A nanobody against a bacterial reverse transcriptase

The target was a bacterial RNA-directed DNA polymerase (reverse transcriptase), possibly a single domain of it.

Target sequence: MREMYERLHLRVNEKKTEVGPVFGRKFLGYCLRRWSGNTVKVAVASKALDTFKQRIRDITRRVGGKSLKQVAEQMREYLPGWKAYFSLAQTPQTFKDLDSWTRHRLRAIQLKQWRTGTTAYSRLRALGATHELAALIAGGTGSWWGHSEAGLNRILTVKYFDDLGFPRLT

Starting nanobody, numbered sequentially along the chain: QVQLVESGGGLVQAGGSLRLSCAASGFPGEPNNMYWYRQAPGKEREWVAAIFIRVDATEYADSVKGRFTISRDNAKNTVYLQMNSLKPEDTAVYYCYVNRGGEYWGQGTQVTVSA

Computed backbone of the complex, before any changes:
């Protein structure tokens, strides 16, 4: 255990965080975070998170005319490699939150591709939504992001996107 | 017990700026995500912006992208909407929204943009 800390040669970044960068070529994009009990944990650096978010935005751009299948293909080209590279990160909640944010973007794409409230209602009912939920979402197409947490996530679930071939960090 | 209170609305000329605030209280812990919506007379309520607080991700409707900025105060449970280059089409009642164990809406703040 002493051996790991000696190999990392760590220092604290006093200006931005209480912890500093991780040294070594295989640790680019990592940082150290201070946790309770004076422990230090390995995390993804903010700049690397910004790069990830920008890449996901590029892949999930609604105006690109891509089908969800094409979006899934592009995500499979990027996300598994990123996940593997950052597998040493000790921050599972960060990965869960990034997955949740990504699914919000995917739900917005799905609603836009259904185009009309009539189509959205029909598709949601076929996926098991109640009349009340399907009507609410179909009638408020401009409310896509707000409904993603309130009801649409119970219909366009993690499993729904898994079955379409979308990779996840968790 | 849970309250969302918007403020900062008003009358402004086209090209002007306003900063809206949404103060959240009564939630167990910090909200995860916060949203701005707006509703013009005779129109559906529409989403404007979102912030995913724990990953510092922001999202904007196409109609406001580049003009509006959503942000938060780390020391307070307060989310802001900085609105620049305002147009008469931005005239609406602006609402903040949180979904955490239920849907919560603020009472709204009127924004009026004159030509």

All structures and outcomes came from computational prediction, and none was confirmed by experiment.

Round 1 tried D56Q in CDR2, where D56 had made a backbone hydrogen bond to target K53. The variant came out behind the starting design in the prediction. It had no reliable pose, and a backbone bond alone did not explain why the side chain mattered.

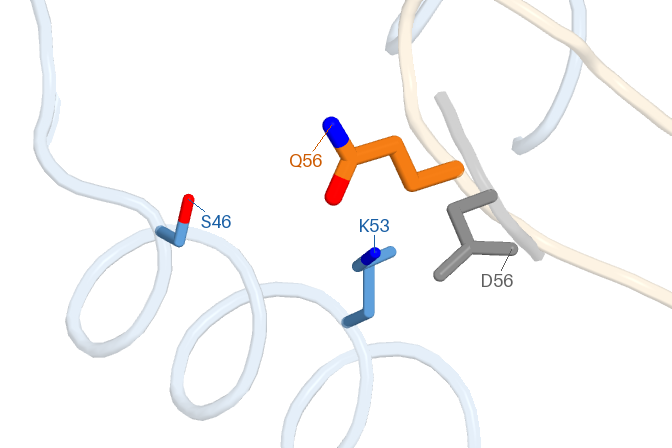
D56Q near target S46 and K53, with the old side chain gray, the new one orange and target residues blue. These views use one predicted model apiece and draw its polar contacts as dashes; the text counts only contacts that most of the models share.

Round 2 made V55T. V55 had rested against target D97 and L98 and formed a backbone hydrogen bond to K53. The mutation was predicted to weaken binding greatly. No dependable pose emerged. Threonine is about the size of valine, so its hydroxyl probably suited this partly hydrophobic spot poorly.

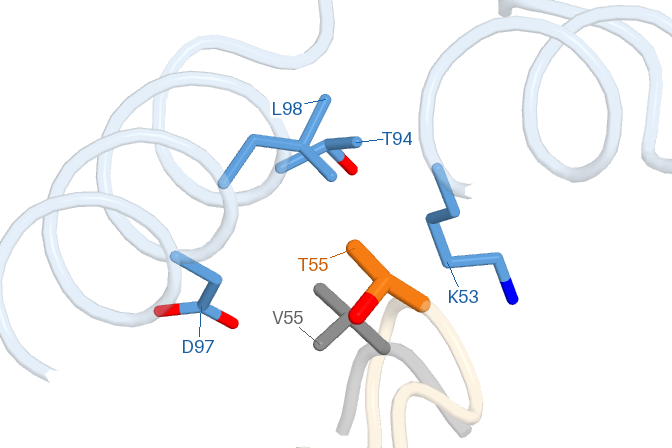
V55T with target K53, T94, D97 and L98.

In round 3, R54V replaced a CDR2 arginine that lay against target D97 and formed a salt bridge with it. The result was inferior by the score, and its placement was uncertain. Valine cannot pair with a charge, and its branching may also have suited the loop poorly.

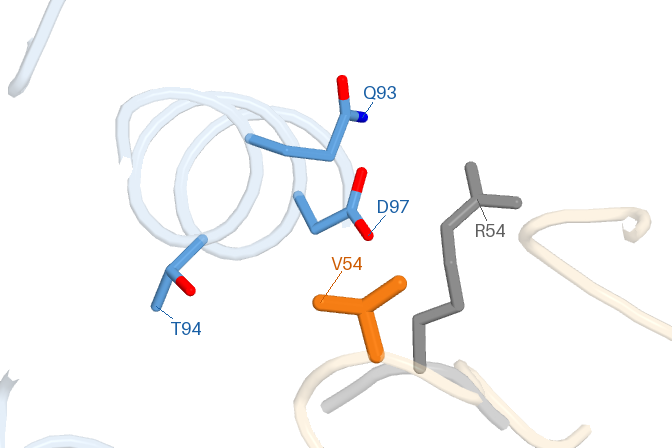
R54V with target Q93, T94 and D97.

Round 4 tested T58E, at a CDR2 residue whose backbone hydrogen-bonded to target R57. The prediction was essentially unchanged, and T58 stayed. Glutamate kept the same bond without gaining a salt bridge, suggesting that the backbone did the work here.

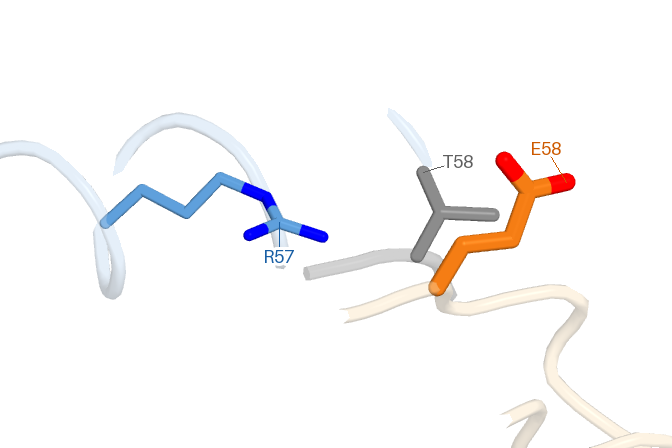
T58E beside target R57.

Round 5 combined Y35F in CDR1 with F52S, D56G and E59Y in CDR2. Y35 had hydrogen-bonded to target H104, F52 had lain against W101, H104 and W145, and D56 had its backbone bond to K53. E59 had formed salt bridges with target R57 and R105, hydrogen-bonded to W101 and touched W145. The set came out far behind in the prediction, without a trustworthy pose. Losing both an aromatic ring and a paired charge was a plausible cause, though no mutation was isolated.

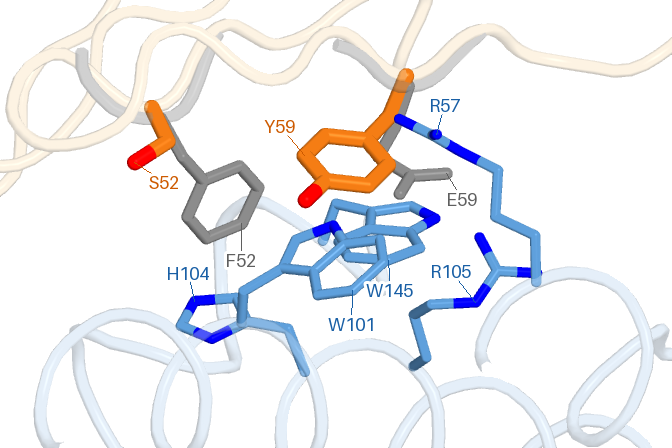
E59Y and F52S, laid onto the earlier pose, with target R57, W101, H104, R105 and W145.

Round 6 brought together Y35K, V55Y, T58S and, in CDR3, Y97I. The original residues had contacted target H104 (Y35), K53, D97 and L98 (V55), and R57 (T58), while Y97 only grazed A150. This variant was far inferior by the score and could not be placed with confidence. Tyrosine may have been too bulky at 55, but the other mutations could also have been responsible.

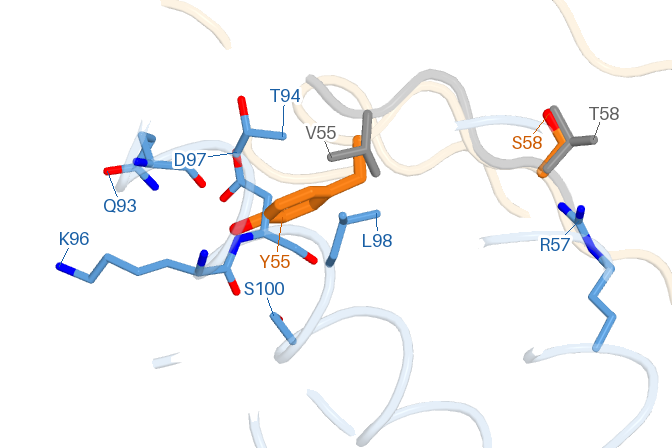
V55Y and T58S, laid onto the earlier pose, with target R57, Q93, T94, K96, D97, L98 and S100.

Round 7 tried V55I, again changing the valine next to target K53, D97 and L98. It was predicted to strengthen binding greatly and became the best design so far. I55 kept those contacts and also reached target W101. Elsewhere, binder W47 gained a backbone hydrogen bond to target S143, and binder R54 met target T94. Given the threonine and tyrosine results, the site seemed to favor a nonpolar side chain just larger than valine.

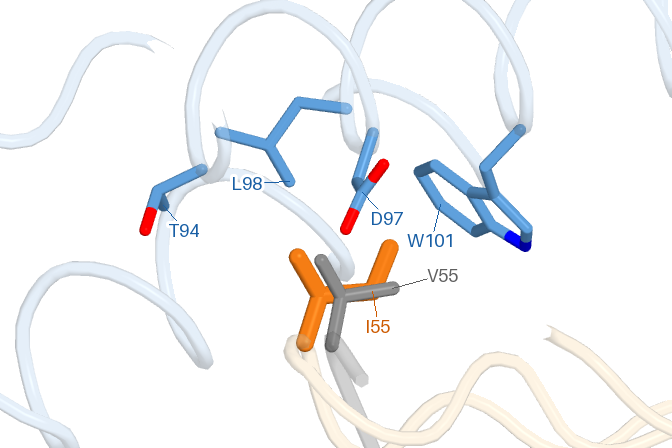
V55I with target T94, D97, L98 and W101.

Round 8 added F52Q, D56I, E59I and Y97K to the I55 design. F52 had sat against target W101, H104 and W145, D56 had bonded to K53, E59 had engaged R57, R105, W101 and W145, and Y97 had leaned on E149. The combination fell far behind in the prediction, with no credible pose. Like round 5, it removed both the ring at 52 and the acid at 59, so their roles could not be separated.

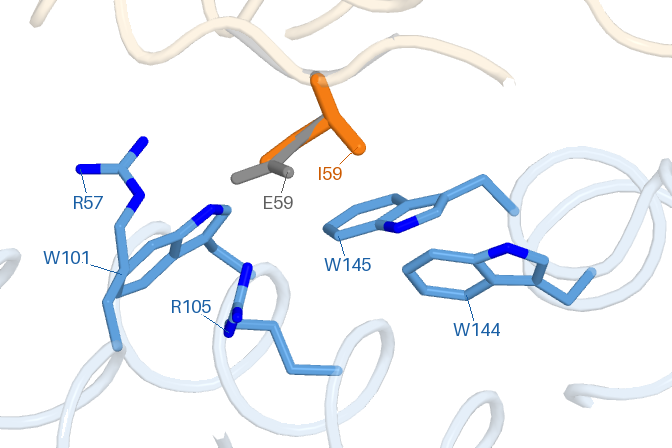
E59I, laid onto the earlier pose, with target R57, W101, R105, W144 and W145.

In round 9, F52W enlarged the ring that lay against target W101, H104 and W145. The variant was superior by the score and was carried forward. W52 traded the W145 contact for packing and a hydrogen bond with target S100, while keeping W101 and H104. Binder W47 and E59 both settled against target H104, and E59 also against W101. The binder's Y35 lost its bond to H104, W47 its bond to S143, and E59 its contact with W145. Tryptophan's broader ring and its NH donor probably fitted this helical face better.

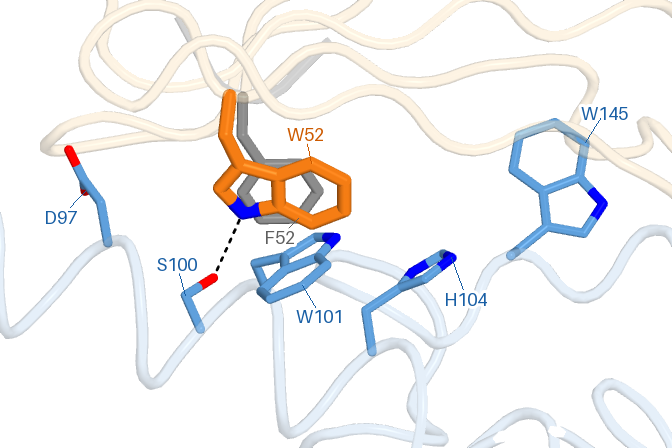
F52W with target D97, S100, W101, H104 and W145.

Round 10 combined Y35R, R54G, D56G and, in CDR3, N99Y. By then Y35 had no stable contact, R54 touched target Q93 and T94 and paired with D97, D56 retained its backbone bond to K53, and N99 only brushed S148. The set came out ahead in the prediction and became the best design so far. In a shifted pose, R35 formed a salt bridge with target E149 and a hydrogen bond to the backbone of H147, and Y99 lay against E149. The glycines made little contact, and I55 no longer reached target W101. The new grip on the target loop may have outweighed those losses, or glycine may have relaxed CDR2. Either way, the salt bridge at 54 was dispensable in this setting.

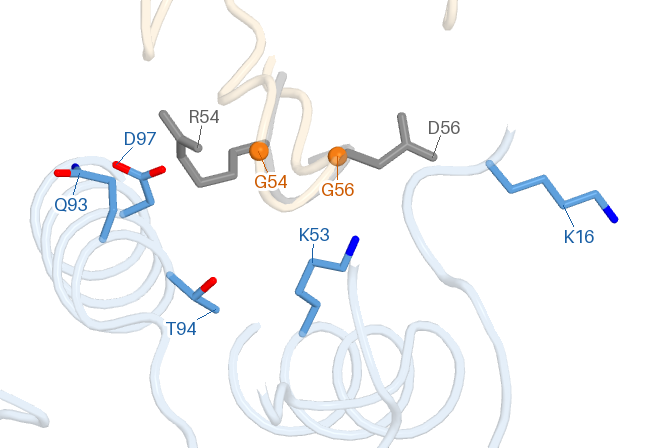
R54G and D56G with target K16, K53, Q93, T94 and D97.

Round 11 made N32H, at a CDR1 residue resting on target Q93. The two designs were about level by the score, so N32 remained. Histidine made the same contact, and its ring apparently added nothing.

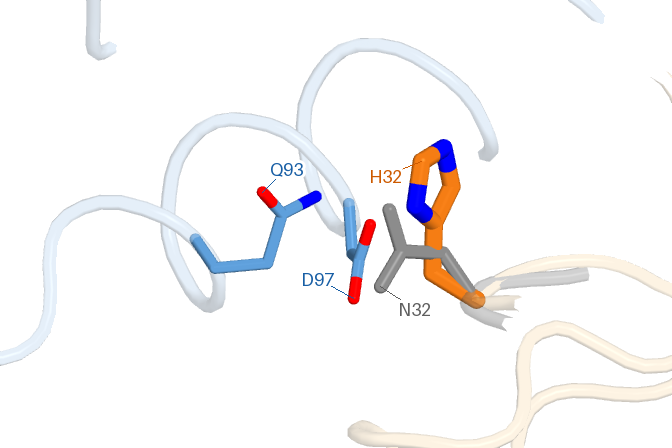
N32H with target Q93 and D97.

Round 12 tested E103D in CDR3, where E103 scarcely reached target A150. Predicted binding hardly changed, and the mutation was not kept. D103 did form a salt bridge with target R154, but such a pair may be worth little when exposed to water.

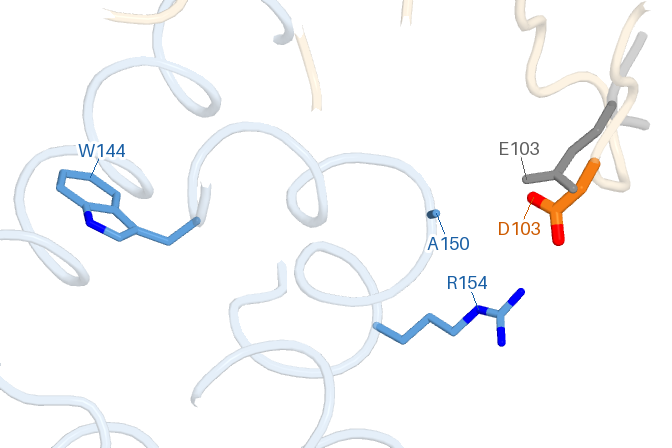
E103D with target W144, A150 and R154.

In round 13, R35Y restored tyrosine in place of the arginine that bonded to target E149 and the H147 backbone. This was predicted to weaken binding, and R35 stayed. Y35 found no lasting partner, and binder N32 lost touch with target Q93. This single change isolated a benefit of arginine, probably its charge and long reach toward the target loop.

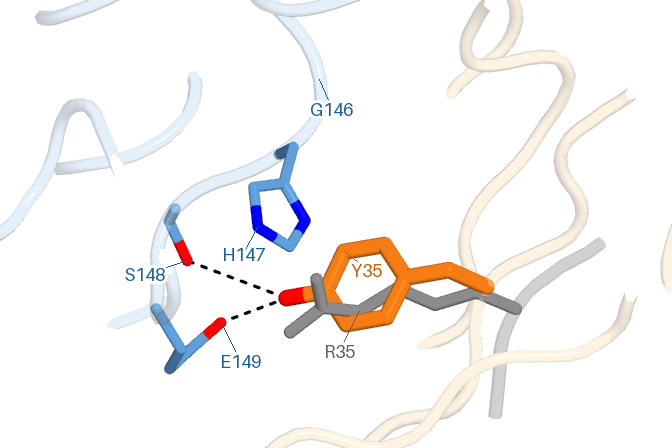
R35Y with target G146, H147, S148 and E149.

Round 14 returned four positions to their starting residues with W52F, I55V, G56D and Y99N. W52 had engaged target S100, W101 and H104, I55 had contacted K53, T94, D97 and L98, G56 had grazed K53, and Y99 had rested on E149. The variant was far inferior by the score. The pose moved, F52 touched target W145 but lacked the hydrogen bond to S100, and N99 hardly reached E149. V55 kept isoleucine's partners, and D56 regained its bond to K53. Binder N33 and E59 picked up target E149 and W145, respectively, while N32 left Q93 and both W47 and E59 left H104. Looser packing was a likely cause, consistent with rounds 7 and 9.

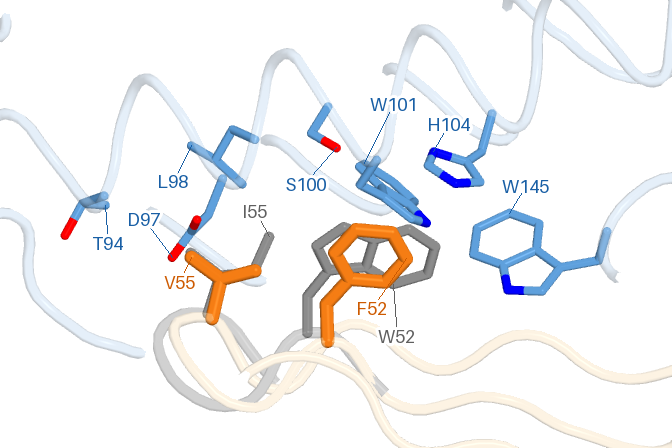
I55V and W52F with target T94, D97, L98, S100, W101, H104 and W145.

Round 15 tried G54F, G56L, A57P and Y99D. The glycines had only skimmed target D97 and K53, while A57 lay on W101 and Y99 on E149. The set was predicted to weaken binding greatly and gave no reliable pose. Bulky residues and proline may have distorted CDR2, and D99 may have repelled target E149, but none was tested alone.

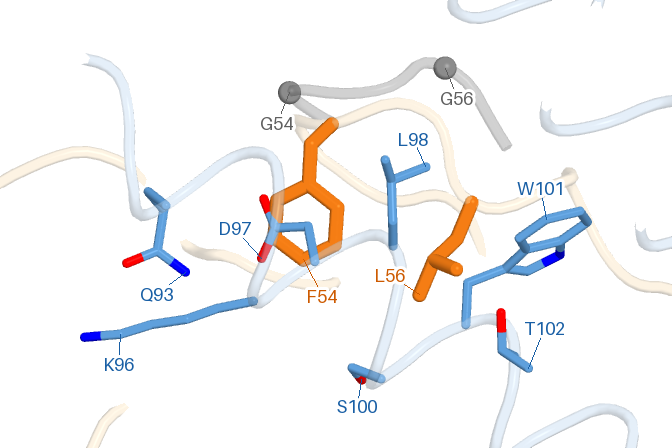
G54F and G56L, laid onto the earlier pose, with target Q93, K96, D97, L98, S100, W101 and T102.

Round 16 combined N32Q, R35K, E59Y and Y97F. N32 had touched target Q93, R35 had bonded to H147 and E149, and Y97 had brushed E149. E59 had contacted target W101, H104 and R105, with a hydrogen bond to the first and a salt bridge to the last. The variant came out far behind in the prediction, and its pose was uncertain. Losing the acid at 59 or arginine's hydrogen-bonding geometry at 35 could have been responsible.

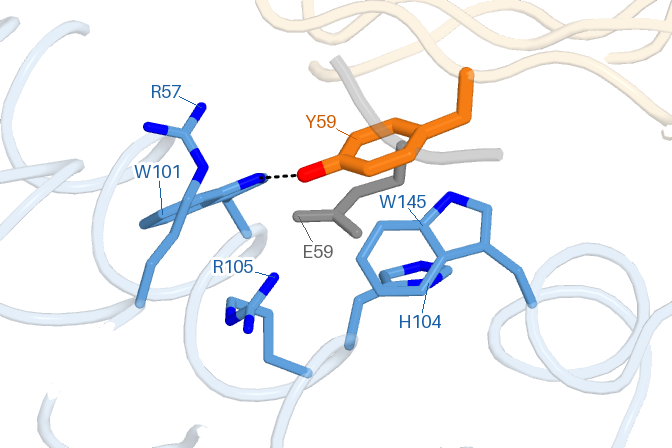
E59Y with target R57, W101, H104, R105 and W145.

The best design overall came from round 10 and carried Y35R, F52W, R54G, V55I, D56G and N99Y. It was far ahead of the start in the prediction, with a confidently modelled interface.

Final sequence: QVQLVESGGGLVQAGGSLRLSCAASGFPGEPNNMRWYRQAPGKEREWVAAIWIGIGATEYADSVKGRFTISRDNAKNTVYLQMNSLKPEDTAVYYCYVYRGGEYWGQGTQVTVSA

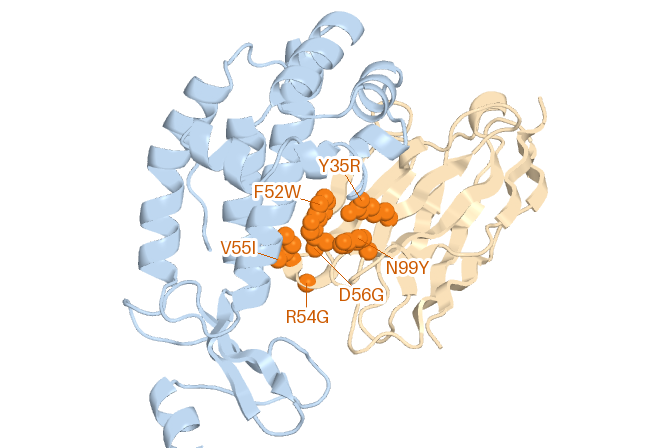
The final complex, with the target pale blue, the binder pale orange and side chains that differ from the start as orange spheres.

The predictions favored a binder that covered the target helix from Q93 to R105 and held the loop around E149. The clearest preferences were isoleucine at 55 against target T94, D97 and L98, tryptophan at 52 against S100, W101 and H104, and arginine at 35 facing H147 and E149. E59, paired with target R105, looked worth keeping, although it was only ever replaced alongside other residues. Likewise, G54, G56 and Y99 were supported only as part of a group. Binder A57 on target W101, backbone bonds from 55 and 58 to K53 and R57, and framework Y37 and W47 near W144, H147 and H104 added support. Target R62 paired with binder D62 but also lay near the like charge of binder K65.

The predictions disfavored threonine at 55, valine at 54, glutamine at 56, and combinations that removed the ring at 52 or the acid at 59 or crowded CDR2. The substitutions tried alone at 32, 58 and 103 made little difference, even when one added a salt bridge.